Minibinder mutations against a bacterial YopX protein domain-containing protein

Target, a bacterial YopX protein domain-containing protein: MNKNYVGTYGVIKKNGGIDLICSVNYEGGGLFASILKCIDENDEYLKVIIFGNCKKEDEKIAIIKKEGYEIIRKPKFDVGDRVRLIKYPDEIAIVRLIIWHEKNRRIFYILDVEGNKKRSNSWYYEDENKFEKIDG

Starting binder: SRVMRRLERIYSDLWDIMDEVLDAFADAQDEGMSEEVKNRLEALFINTLKLAEIVSKIMEIVKREDEQ

Predicted starting complex, target first:
Amino acid sequence: MNKNYVGTYGVIKKNGGIDLICSVNYEGGGLFASILKCIDENDEYLKVIIFGNCKKEDEKIAIIKKEGYEIIRKPKFDVGDRVRLIKYPDEIAIVRLIIWHEKNRRIFYILDVEGNKKRSNSWYYEDENKFEKIDG
Amino acid sequence: SRVMRRLERIYSDLWDIMDEVLDAFADAQDEGMSEEVKNRLEALFINTLKLAEIVSKIMEIVKREDEQ
Repeated sequence: MNKNYVGTYGVIKKNGGIDLICSVNYEGGGLFASILKCIDENDEYLKVIIFGNCKKEDEKIAIIKKEGYEIIRKPKFDVGDRVRLIKYPDEIAIVRLIIWHEKNRRIFYILDVEGNKKRSNSWYYEDENKFEKIDG
Repeated sequence: SRVMRRLERIYSDLWDIMDEVLDAFADAQDEGMSEEVKNRLEALFINTLKLAEIVSKIMEIVKREDEQ
């Protein structure tokens, strides 16, 4: 069997979400504004990890129809990555969430500033290049 | 349907609001505003995202009913 989707990153197409296979758990917004990583496929369906909208250890798996999946570019960062803010170089942050902006078709990140739980989070589109990964 | 058209407009507007909140947060950081202001802007963004999810779910239900 030819596996063309495995290893790709994707999103649910607009209008394709409700017709997904029942193995998609409606545990709230698991698929909403989420990026997916395809890990297996057969003729009609994809097995995907719901990527970036939770802690890495809490990532969930769903079965979706191939026709409802749209391939996007790989996100530059993963949940848990340590990053440095270019404008505020003394501020180290952790990638907390990775969100697909459905209207503008851009990836954006919500960051937690390390070491102070009362500090506000920071939000950046990937393409603005406002932060960089440190310590792989 | 007219309901679907209204929901699509609301959905689009909610994403526009999220962009405005993101810009407001960036301005608050640049202007050195308090953590309280920035925390409330974060809450505003998260709640707007939740509203968009609600609208998305309603649109899915409407689509399903229109196909019956």

All structures and binding changes described here were computed predictions, not measurements.

1. L41→M, E53→F and E67→R, all in the binder's second helix, weakened predicted binding. In the starting design, L41 had grazed target W123, E53 had rested against target F32, and E67 had sat near the like-charged target D19. The variant could not be placed reliably, so its contacts offered no explanation and no single mutation could be blamed. The starting design remained the incumbent, the best so far.

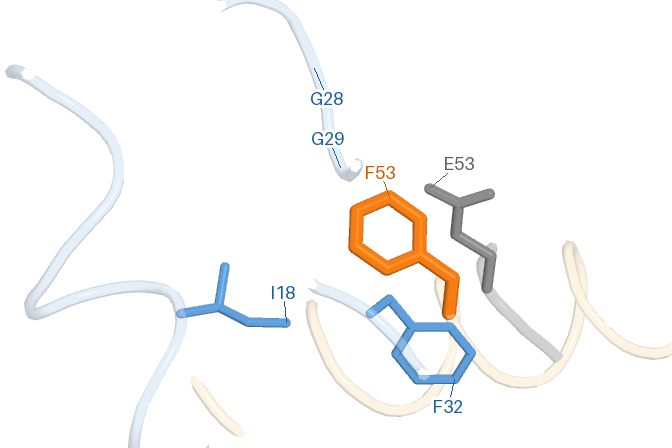
E53→F near target I18, G28, G29 and F32, with the old side chain gray, the new one orange and target residues blue. Throughout, dashed lines are the polar contacts of just the one model drawn; some don't hold up in repeat predictions, and the text doesn't count them.

2. D16→K, in the first helix, left predicted binding about the same and was not kept. The aspartate had formed a salt bridge with target K103, whereas the lysine found no lasting partner. The binder shifted: its Y11 and S12 lost hydrogen bonds, while its D19 gained others to the backbone of target E102 and K103. These exchanges may have balanced out, and the salt bridge appeared dispensable.

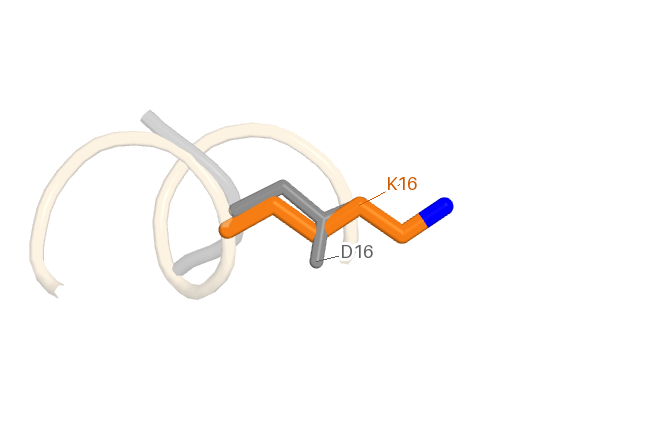
D16→K, with the old binder overlaid on the new pose and no target residue close enough to show.

3. With S12→D in the first helix, predicted binding was essentially unchanged. Serine had hydrogen-bonded to target K103, and aspartate simply lay against that lysine. Placing opposite charges together produced no salt bridge here, and the incumbent stayed.

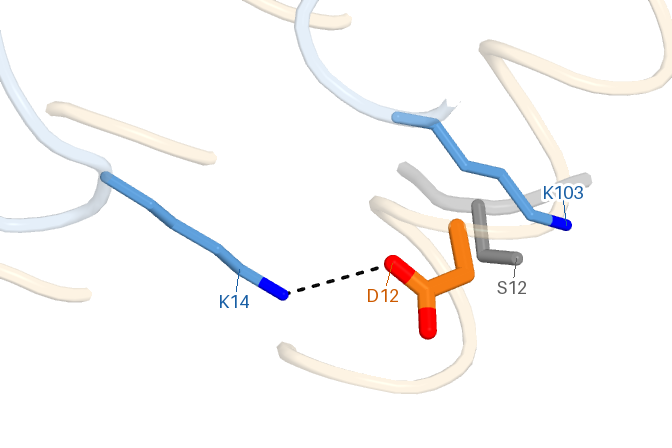
S12→D beside target K14 and K103.

4. Pairing D16→Y in the first helix with L41→D in the second gave weaker predicted binding, and both were dropped. They removed the salt bridge to target K103 and put a charge where leucine had brushed target W123. Since position 16 had tolerated lysine, the loss of hydrophobic L41 was a plausible cause, but no dependable pose emerged to support this.

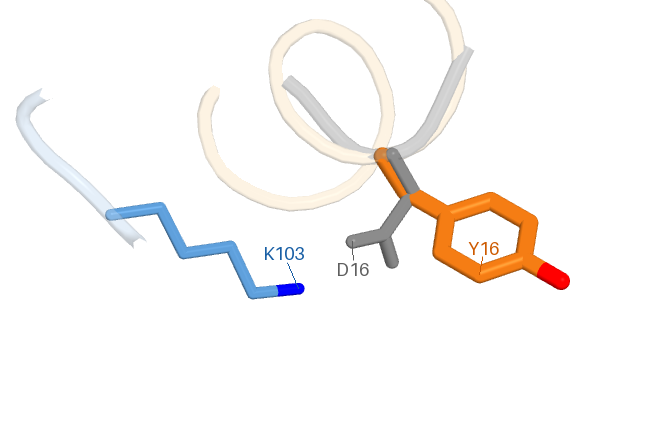
D16→Y near target K103, with the variant overlaid on the earlier pose.

5. F25→M in the first helix and E53→G in the second strengthened predicted binding, making a new incumbent. The phenylalanine had lain against target S120, S122 and W123, while methionine only grazed S122; the glycine kept little of glutamate's contact with target F32. The binder shifted, bringing its F45 onto target I99 and its L22 backbone into a hydrogen bond with target W123. Less bulk may have let the helices settle better, though neither mutation was tried alone.

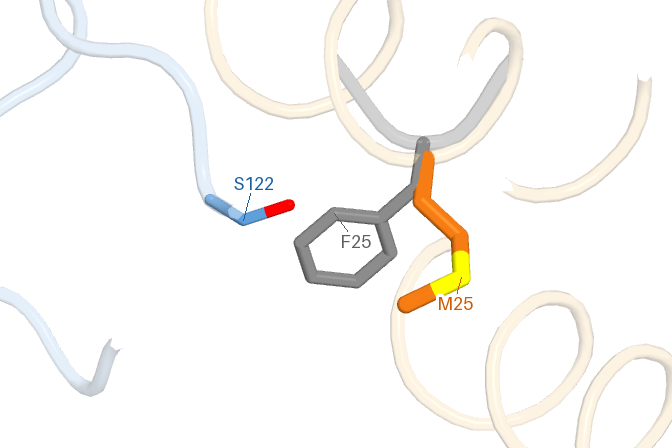
F25→M near target S122, with the old binder overlaid on the new pose.

6. Predicted binding became stronger with E60→G in the second helix, which was carried forward. The glutamate had hydrogen-bonded to the backbone of target G16, G17 and I18, whereas glycine scarcely reached target N15. Binder S56 and K63 also lost hydrogen bonds. These losses did not explain the improvement.

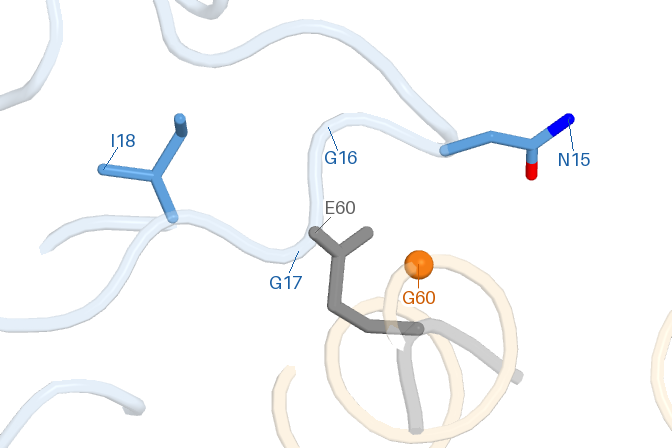
E60→G beside target N15, G16, G17 and I18.

7. A52→T, in the second helix, made no appreciable difference to predicted binding and was set aside. Alanine had sat against target F32, but threonine held no consistent contact. As the pose shifted, binder Y11 and W15 also left F32, while binder L22 met target I110 and binder D23 hydrogen-bonded to target W123, perhaps in compensation.

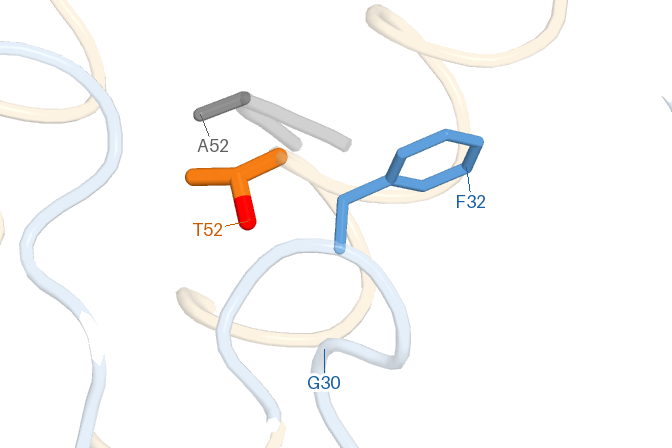
A52→T near target G30 and F32.

8. Combining L22→F and M25→L in the first helix with L49→F in the second made predicted binding much weaker, so the incumbent stood. Binder L22 had nestled against target F108 and W123, M25 had skimmed target I110, and L49 had met target A33. Two added aromatic rings may have overcrowded this hydrophobic surface, but the variant's placement was too uncertain to tell.

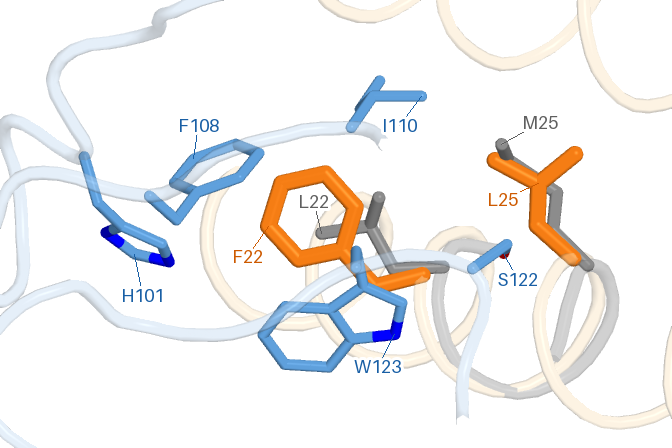
L22→F and M25→L overlaid on the earlier pose, among target H101, F108, I110, S122 and W123.

9. D19→K, in the first helix, weakened predicted binding sharply and was rejected. The aspartate had hydrogen-bonded to H101 on a target strand; lysine lost that bond and only brushed target E102. The binder moved, separating its W15 from E102 and its S56 from target F32. A short hydrogen-bond acceptor probably suited the histidine much better than a long, positively charged donor.

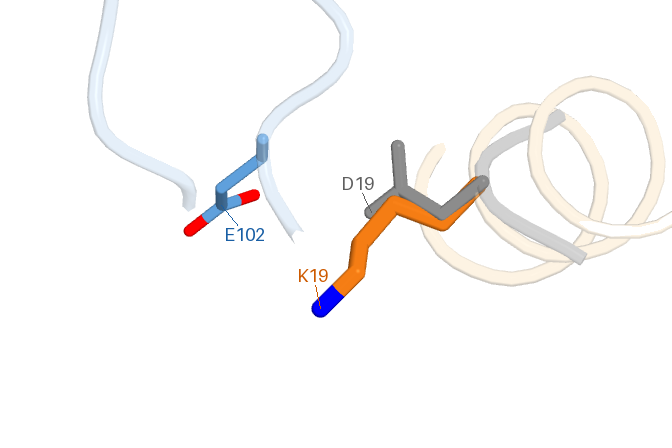
D19→K near target E102, with the old binder overlaid on the new pose.

10. After L49→H in the second helix, predicted binding was weaker, and leucine was retained. Leucine had rested on target A33. In a shifted pose, histidine touched both A33 and target I99 and hydrogen-bonded to the A33 backbone. The new bond may not have repaid the cost of taking a polar ring out of water and setting it among nonpolar side chains.

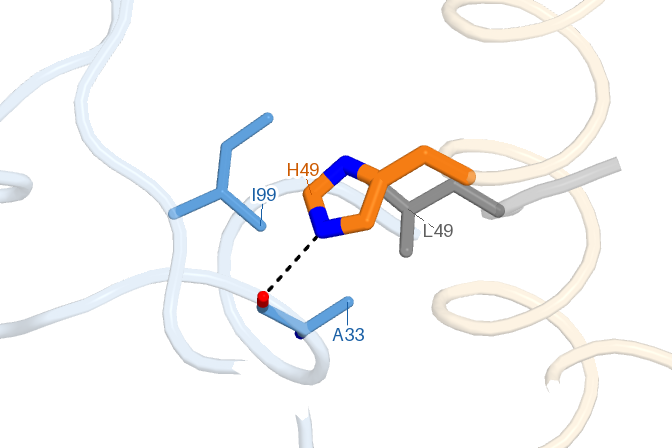
L49→H beside target A33 and I99.

11. D19→N in the first helix and I46→V in the second led to weaker predicted binding, leaving the incumbent in place. The pose shifted, with asparagine hydrogen-bonding to target E102 and, through its own backbone, to target H101. Valine lost isoleucine's faint contact with target L97. Together with trial 9, this suggested a preference for aspartate at position 19, although the valine could have contributed.

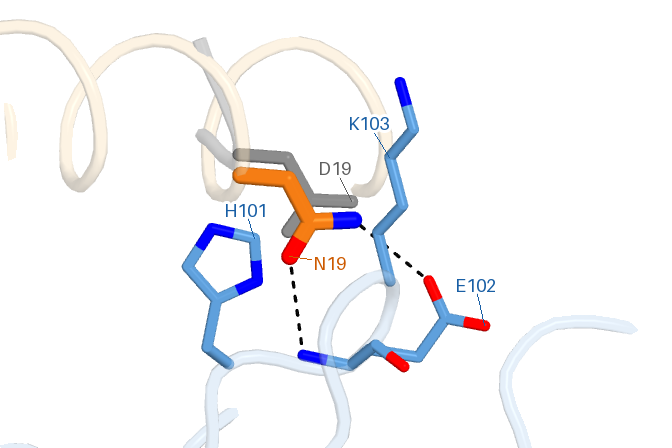
D19→N near target H101, E102 and K103, with the old binder overlaid on the new pose.

12. Predicted binding weakened with D16→M in the first helix plus A52→L in the second, and neither was kept. Methionine gave up the salt bridge to target K103, although binder E20 formed one instead. Leucine lay against target F32, as alanine had. Given the earlier tolerance of D16→K, extra bulk at position 52 seemed the likelier cause.

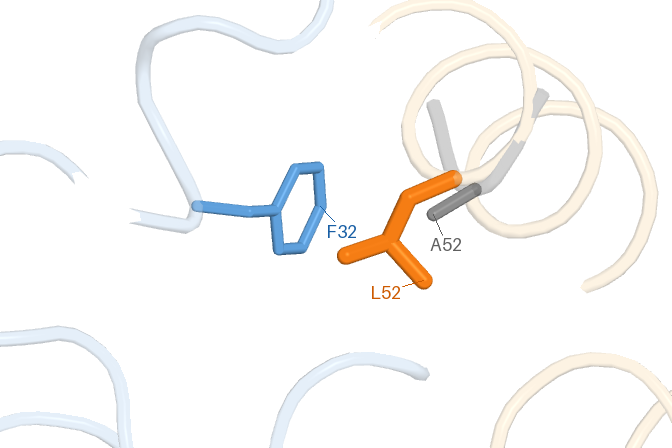
A52→L beside target F32, with the old binder overlaid on the new pose.

13. M25→S and Q29→T in the first helix, with I46→Q in the second, gave stronger predicted binding, and all three entered the incumbent. Position 25 remained marginal, now grazing target N121. Position 29 moved from target S122 to K118 and S120, and position 46 exchanged a slight touch on target L97 for a hydrogen bond to target N53. In the shifted pose, binder D23 also hydrogen-bonded to target W123. Polar side chains plausibly suited these polar neighbors, but the credit could not be divided.

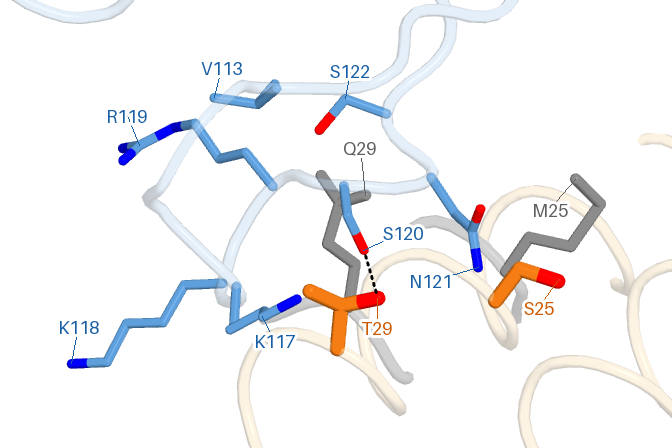
Q29→T and M25→S near target residues including K118, S120, N121 and S122.

14. M18→V, in the first helix, made predicted binding stronger and was adopted. Neither side chain had a persistent contact with the target. Elsewhere, binder L49 moved from target F32 to I99. The β-branched valine might have altered how the binder's helices fitted together, but the contacts alone did not account for the gain.

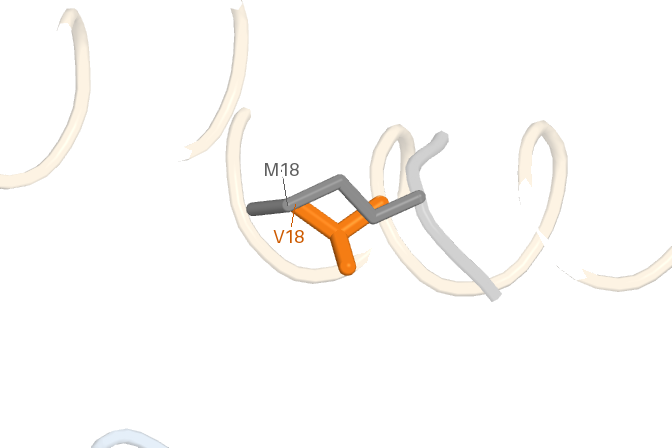
M18→V, with no target residue close enough to show.

15. With A52→F in the second helix, predicted binding was far weaker, and alanine stayed. The incumbent's alanine had only just reached target F32; phenylalanine pressed against it, and the binder took up a different pose. Alongside the neutral threonine and the weaker leucine-containing variant, this suggested room for only a small side chain.

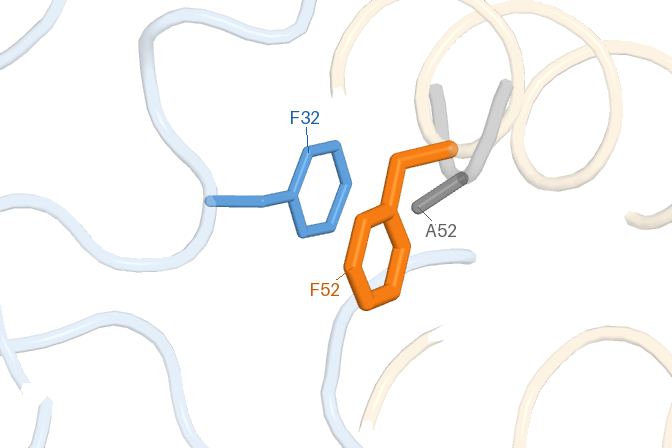
A52→F beside target F32, with the old binder overlaid on the new pose.

16. T29→Q in the first helix and S56→Q in the second weakened predicted binding and were discarded. Threonine had touched target K118 and S120 and hydrogen-bonded to N121, whereas Q29 offered only a bond from its backbone to K118. Binder Q56 lay against target K14 and F32 but lacked serine's bond to the backbone of target N15. Binder Y11 and W15 both lost F32, possibly displaced by the longer Q56, though either mutation could have mattered.

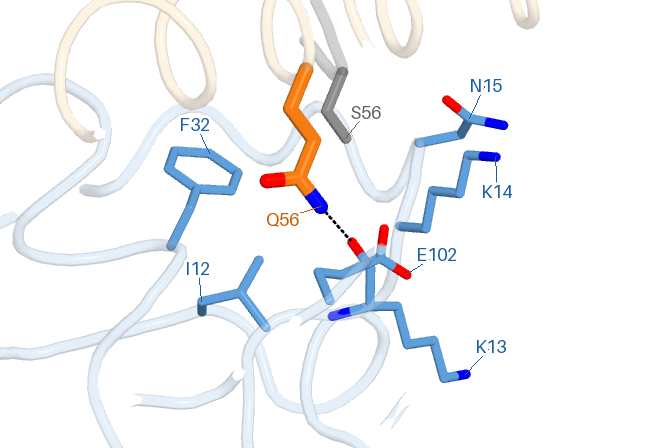
S56→Q among target residues including K14, N15, F32 and E102.

17. E8→Q and W15→K in the first helix, with M59→N in the second, left predicted binding much weaker and were not retained. In a different pose, position 8 lost its salt bridge to target K14, and position 59 moved from K14 to target I18. Tryptophan had spanned target F32, H101, E102 and K103; lysine kept F32 and E102, adding a salt bridge to E102 and a hydrogen bond to the K14 backbone. Losing the broad ring may have been costly, but its effect was not isolated.

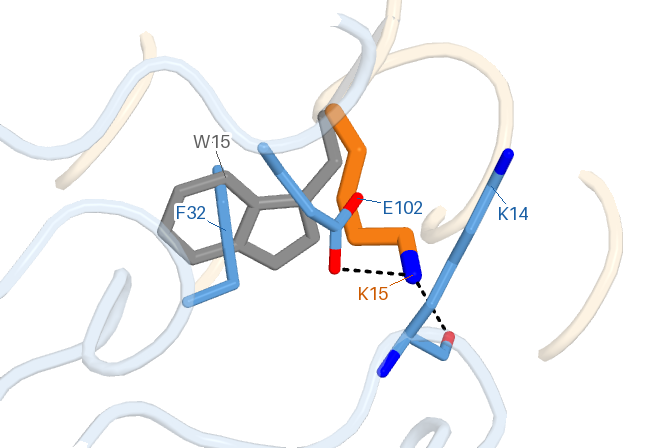
W15→K near target K14, F32 and E102, with the old binder overlaid on the new pose.

The overall best design came from trial 14, with far stronger predicted binding than the start. It carried M18→V, F25→S, Q29→T, I46→Q, E53→G and E60→G.

Final binder: SRVMRRLERIYSDLWDIVDEVLDASADATDEGMSEEVKNRLEALFQNTLKLAGIVSKIMGIVKREDEQ

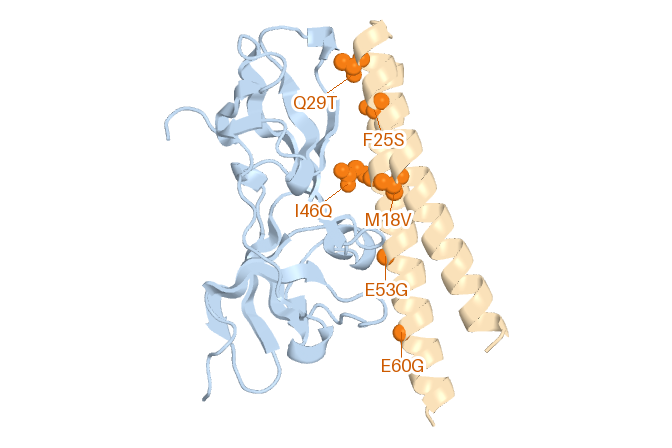
The final complex, with the target pale blue, the binder pale orange and side chains that differ from the start as orange spheres.

Against this target, the predictions favored a binder covering two hydrophobic patches. Aromatic binder Y11 and W15 lay against target F32 and the loop around E102, while nonpolar binder L22, F45 and L49 together covered target A33, I99, F108, I110 and W123. The best-supported polar choice was binder D19, hydrogen-bonded to target H101. Binder T29, Q46 and S56 added hydrogen bonds, and E8 and E42 paired with target K14 and R96, though none of these was tested alone. Binder positions 12 and 16 tolerated changes in charge.

The predictions also favored valine at binder position 18, glycine at 60, a small residue at 52 and, within combined mutations, less bulk at 25 and 53. They argued against lysine at 19, histidine at 49 and phenylalanine at 52 and, less certainly, against replacing W15 or enlarging L22, L49 or S56.